Changing a nanobody against a Thermotoga alkylhydroperoxidase

The surface that this nanobody covered was mostly helical, with a little loop at its edges, and it mixed acidic and basic side chains with hydrophobic ones. It belonged to an alkylhydroperoxidase from an unclassified Thermotoga, and the sequence used may be just one domain of that protein. All structures and binding effects described here were predicted by computer, and none was measured in a laboratory.

Target: MGDFELWRKTFPEVSGAVMRMRNKSFSDGAIPAKYKVLMALLVSVMEKCKPCAQSYYRKALELGATDEEIKEVFEVAITMGACISETWAREVWKYGRNIENQGESCCK

Starting nanobody: EVQLVESGGGLVQAGESLRLSCAASGSTLKLYAAGWYRQPPGKQREGVAAINAAGKITYAESVKGRFAISKANAKNTVYLQMNSLRPEDTAVYYCKVLMGMEYYWGQGTQVTVSS

A model of the two together, with the target as the first chain:
Amino acid sequence: MGDFELWRKTFPEVSGAVMRMRNKSFSDGAIPAKYKVLMALLVSVMEKCKPCAQSYYRKALELGATDEEIKEVFEVAITMGACISETWAREVWKYGRNIENQGESCCK
Amino acid sequence: EVQLVESGGGLVQAGESLRLSCAASGSTLKLYAAGWYRQPPGKQREGVAAINAAGKITYAESVKGRFAISKANAKNTVYLQMNSLRPEDTAVYYCKVLMGMEYYWGQGTQVTVSS
Repeated sequence: MGDFELWRKTFPEVSGAVMRMRNKSFSDGAIPAKYKVLMALLVSVMEKCKPCAQSYYRKALELGATDEEIKEVFEVAITMGACISETWAREVWKYGRNIENQGESCCK
Repeated sequence: EVQLVESGGGLVQAGESLRLSCAASGSTLKLYAAGWYRQPPGKQREGVAAINAAGKITYAESVKGRFAISKANAKNTVYLQMNSLRPEDTAVYYCKVLMGMEYYWGQGTQVTVSS
């Protein structure tokens, strides 16, 4: 019995609920299932979940995603990583500049 | 609940053909992708053929040119046409489908090819 099958047998209520959520959230709707799975791949990369990334990469290919589409997901992930770091860096620099501006001379 | 009904197996002579079917029922979930696997006597299960949602098809080298996978999305049914059968094709054949975001396996159907 595989690790995932044992998990589902051992925790049927919680794992069943997650399965129902996946089926609801990733079904074709306003956004086709392929693109929802590509979003999940993006999140998996950003959150550094290796088994998630492997699973959603495979599912993306099975839903017809091209190599080019998957490469763009990685490009978006890299760009977002840079944006997140830049946004935080600007806040820290702004905070440091405000500390410097709020300081008073100890002489008169 | 998704239910898979496999059919079309049996005993045939070498050189003959069989067509396997795998019909999914009992669900409103969409059939996105499917594949056929086989387990020869005393051996591990191996992939035979797969088809994705865009219609891209992959075959094991040992069956290329002899087997053909297809799907009928309106019927939620997957097929495997097996031509020019050989004794080494003897195995239990399983379908595996991606319905919604979960995988489901069929119960297996025996194919026996006598020389």

Residues are numbered sequentially along each chain, with no antibody numbering scheme. A script chose the changes, and each mutant was built on and compared with the current lead, the best design up to that point.

1. Y32W, in CDR1, ranked higher than the starting design and became the current lead. The binder's Tyr32 had hydrogen-bonded to target Asp28 and packed against it and against target Ala33 and Leu63. Tryptophan kept only the two hydrophobic partners, while binder Leu98 gained contact with target Glu62. Covering the nonpolar patch with a broader ring may have been worth more than the hydrogen bond.

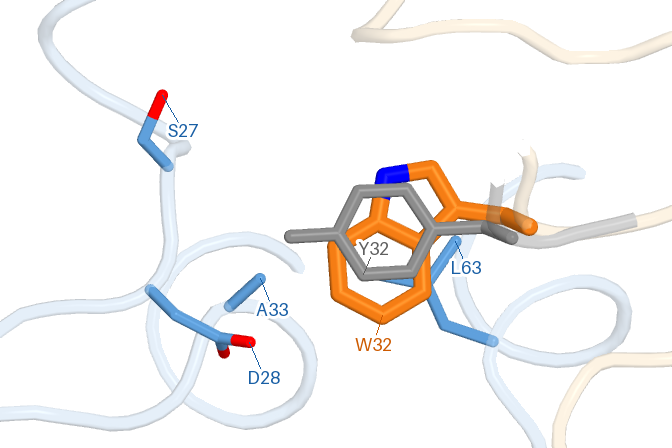
Y32W near target Asp28, Ala33 and Leu63, with the old side chain in gray, the new one in orange and target residues in blue. Here and below, any dashes link polar atoms that lie close in one sampled model; only those that persist from model to model count as bonds in the text.

2. With W32G, the design ranked far lower. Glycine left no side chain to lie against target Ala33 and Leu63, and the complex could no longer be modelled with confidence. The ring had probably helped to seat the nanobody.

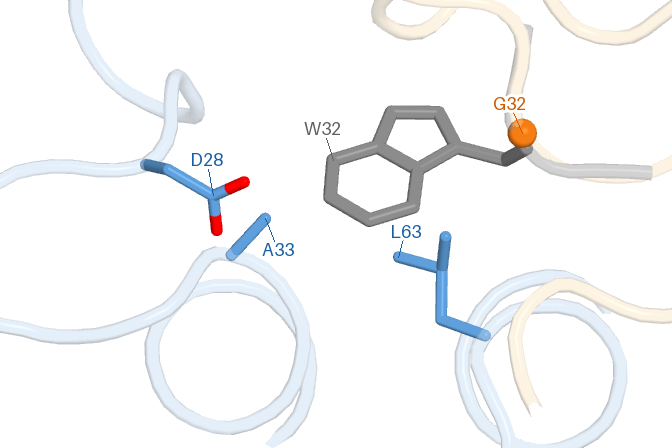
W32G with target Asp28, Ala33 and Leu63.

3. L98I, in CDR3, ranked lower. Isoleucine rested against target Glu62 just as leucine had, so the contacts did not explain the drop. Its branch lies closer to the backbone, which may have made for a poorer fit.

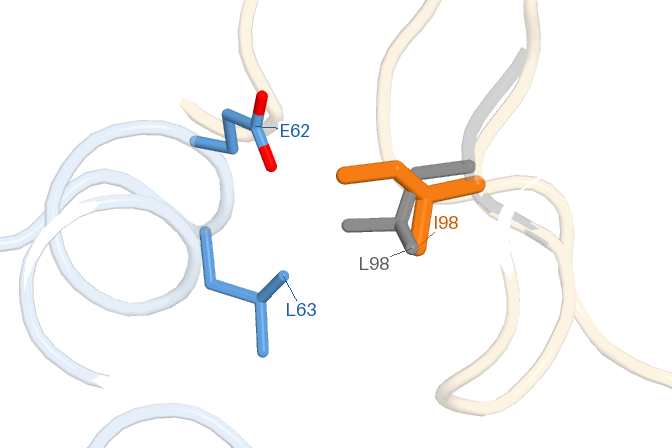
L98I beside target Glu62 and Leu63.

4. The CDR3 mutant G100Y ranked much lower. Binder Gly100 had only grazed target Asn23, and with tyrosine there no reliable binding arrangement emerged. The ring may have lacked room, or the loop may have needed a backbone shape that glycine adopts more easily.

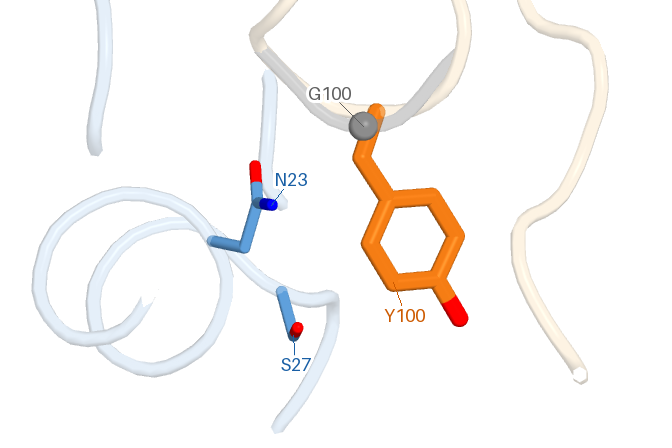
G100Y near target Asn23 and Ser27.

5. W32L ranked below the current lead. Leucine still touched target Leu63 but missed target Ala33, whereas tryptophan had reached both. Hydrophobicity alone was apparently not enough at a position with two residues to span.

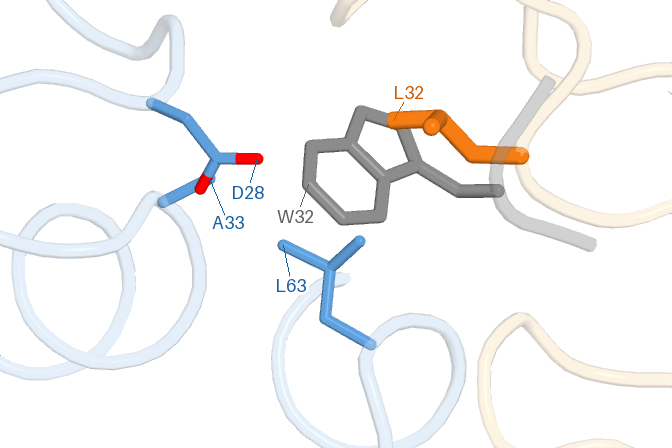
W32L with target Asp28, Ala33 and Leu63.

6. E102Y, in CDR3, ranked higher and was carried forward. The glutamate had formed a salt bridge with target Arg22 and packed against Met19. Tyrosine hydrogen-bonded to Arg22 and lay against target Phe4, Met19, Arg22 and Asn23, although binder Met101 lost touch with target Leu63. The wider packing probably outweighed the lost charge pair, since exposed salt bridges compete with water and often contribute little.

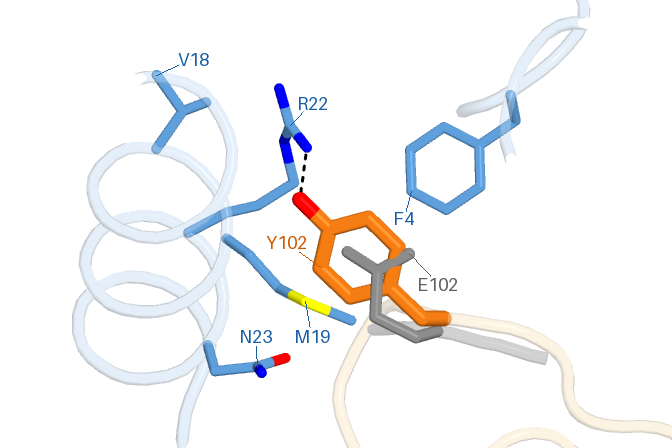
E102Y among target Phe4, Met19, Arg22 and Asn23.

7. Back in CDR1, A33L ranked lower. The binder's Ala33 had sat against target Glu62, and leucine found no additional partner. Binder Tyr103 shifted its packing from target Arg58 to Lys59, but neither observation clearly accounted for the result.

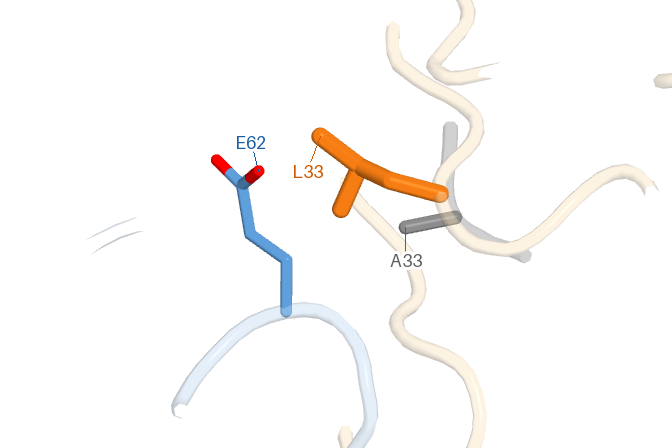
A33L beside target Glu62.

8. L98V ranked far below the current lead, in which binder Leu98 now touched both target Lys59 and Glu62. The shorter valine reached only Lys59. The salt bridge from binder Lys30 to target Asp28 also disappeared, as did the packing of binder Tyr103 on target Arg58, suggesting that the change had unsettled the wider interface.

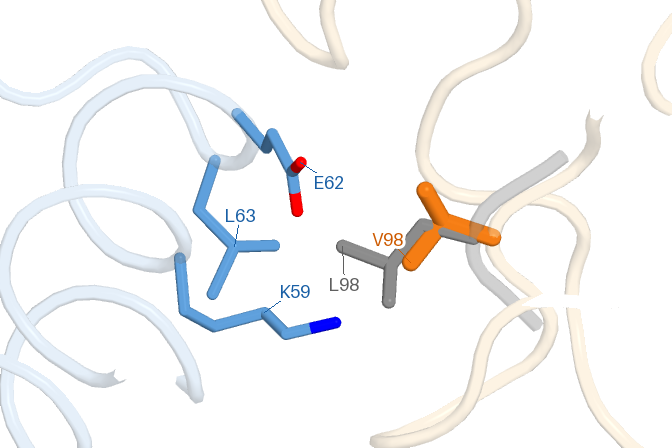
L98V near target Lys59, Glu62 and Leu63.

9. For L98N, the ranking was much lower. Asparagine hardly reached target Lys59 and Glu62, and the same Lys30 and Tyr103 contacts were lost as with valine, though binder Met101 gained packing on target Asn23. Lysine and glutamate carry their charges on hydrocarbon stems, which leucine probably covered better than a polar amide could.

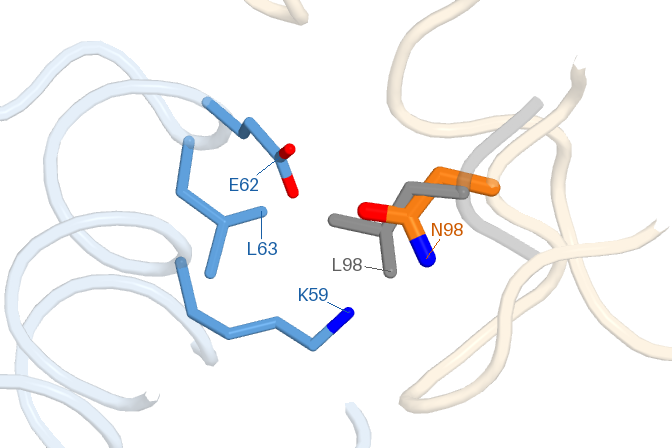
L98N near target Lys59, Glu62 and Leu63.

10. A33D ranked far lower. It put a carboxylate where the binder's alanine had touched target Glu62, and the predicted placement of the nanobody became unreliable. Repulsion between the two acids was a likely cause.

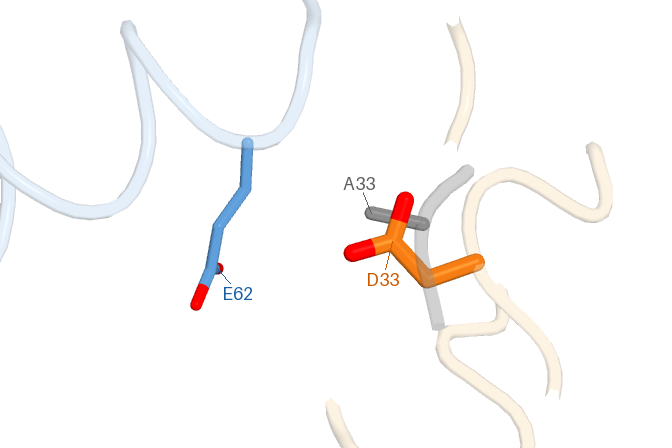
A33D beside target Glu62.

11. A33W ranked higher, making it the current lead. Like alanine, tryptophan packed against target Glu62, while binder Leu98 let go of that residue. Binder Tyr103 traded target Arg58 for Lys59, but it had also done so with A33L, so that shift alone could not explain the gain. The flat indole may have covered the glutamate in a way that neither a methyl group nor a branched leucine could.

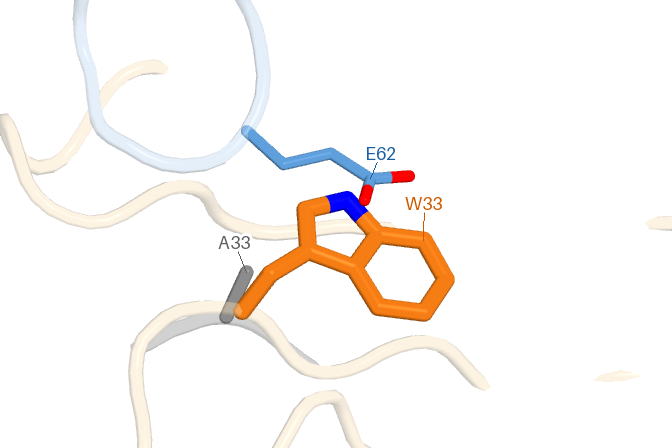
A33W beside target Glu62.

12. In CDR2, N52G ranked lower. The binder's Asn52 had hydrogen-bonded to the backbone of target Leu61 and packed against Glu62. Glycine lost that bond and merely brushed Glu62, and the salt bridge between binder Lys30 and target Asp28 went too. The small amide seemed to help hold the loop against the end of the target helix.

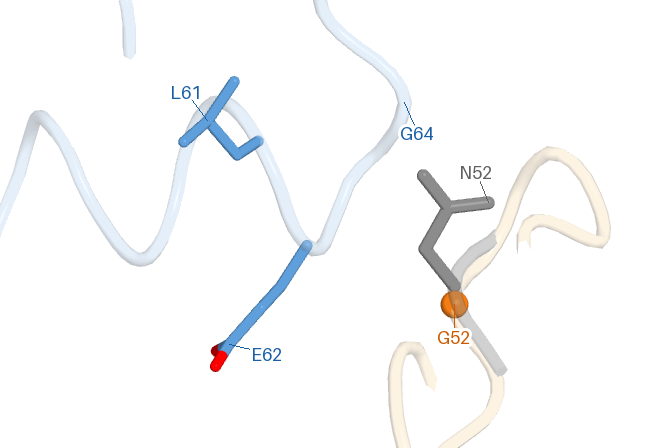
N52G near target Leu61, Glu62 and Gly64.

13. N52W ranked much lower than the current lead. Tryptophan touched target Glu62 but made no hydrogen bond to Leu61. Next door, binder Ala53 lost both its backbone-to-backbone hydrogen bond with Glu62 and its packing on target Leu63, and binder Tyr103 moved from target Lys59 to Arg58. The bulky ring probably pushed CDR2 away from the helix.

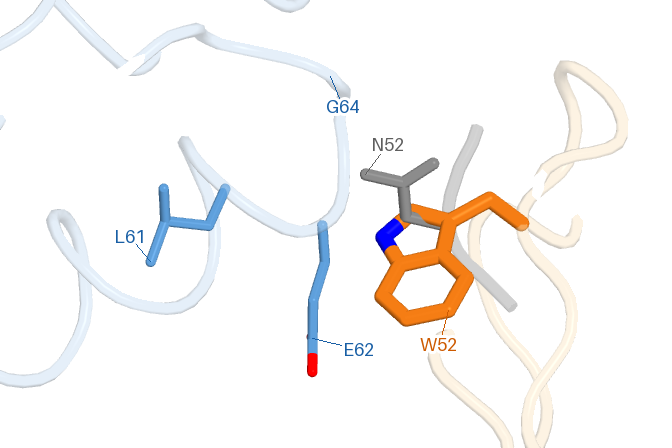
N52W near target Leu61, Glu62 and Gly64.

14. K30G, in CDR1, gave a lower ranking. It removed the salt bridge to target Asp28, and glycine made no lasting contact in its place. Binder Leu98 also came away from target Lys59. The charge pair appeared useful, although glycine's extra flexibility could have contributed to the loss.

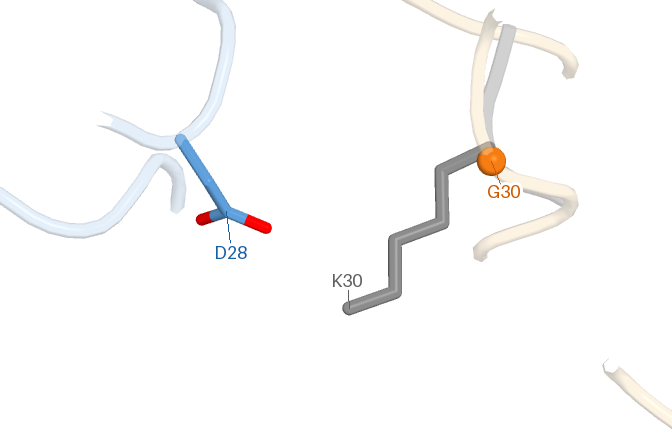
K30G with target Asp28.

15. The CDR3 change M101F ranked lower. Methionine had nestled among target Arg22, Phe26, Val37 and Leu63, with its backbone hydrogen-bonded to Asn23 and Lys59. Phenylalanine kept Arg22, Phe26 and the Asn23 bond and added packing on target Tyr56 and Lys59, but it gave up Val37, Leu63 and the Lys59 bond. A flexible chain seemed to follow this pocket better than a rigid ring.

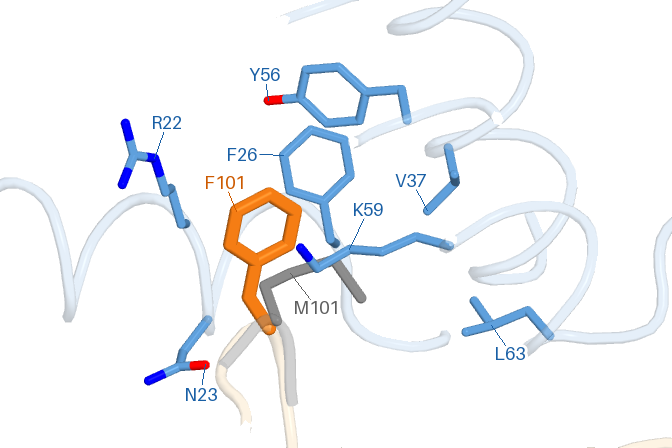
M101F among target Arg22, Asn23, Phe26, Val37, Tyr56, Lys59 and Leu63.

16. Y103E, also in CDR3, ranked far lower. The tyrosine had lain against target Lys59 and Glu62 and hydrogen-bonded to the latter. Glutamate formed a salt bridge with target Arg58 but brought its negative charge close to Glu62. Binder Leu98 and Met101 both lost their contacts with Lys59, while binder Trp32 gained one with target Asp28. Repulsion and lost packing probably outweighed the new charge pair.

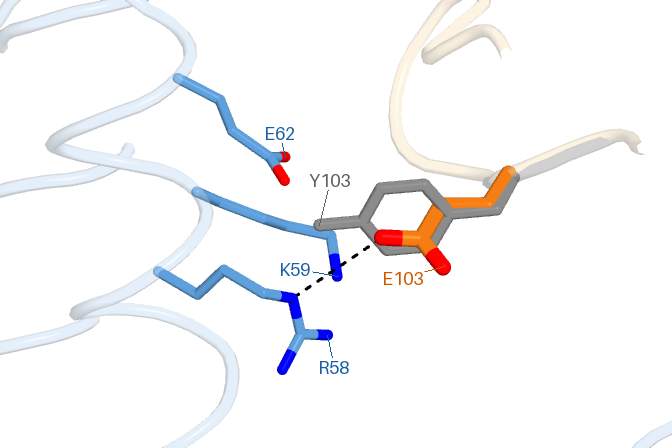
Y103E near target Arg58, Lys59 and Glu62.

The best design was the one from mutant 11, which combined Y32W, E102Y and A33W. It ranked far higher than the starting nanobody, and its interface was predicted with moderate confidence.

Final nanobody: EVQLVESGGGLVQAGESLRLSCAASGSTLKLWWAGWYRQPPGKQREGVAAINAAGKITYAESVKGRFAISKANAKNTVYLQMNSLRPEDTAVYYCKVLMGMYYYWGQGTQVTVSS

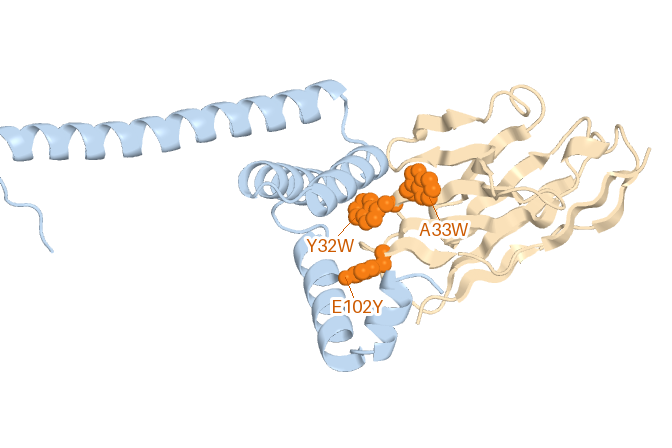
The whole final complex, with the target in pale blue, the binder in pale orange and the side chains that differ from the start as orange spheres.

Against this target, the predictions favored broad aromatic side chains at binder positions 32, 33, 102 and 103. Trp32 spanned target Ala33 and Leu63, Trp33 and Tyr103 lay against target Glu62, and Tyr102 covered the patch around target Met19 and Arg22. Elsewhere they favored what the binder already had: flexible Met101 in the hydrophobic pocket, Leu98 against target Lys59, small polar Asn52 bonding to the target backbone alongside Ala53, and positive Lys30 opposite target Asp28.

The predictions argued against large rings at binder positions 52, 100 and 101, smaller side chains at 32, leucine at 33, and β-branched or small polar replacements at 98. They strongly disfavored an acid at 33 or 103, next to target Glu62, a residue that all three binder loops met with uncharged groups.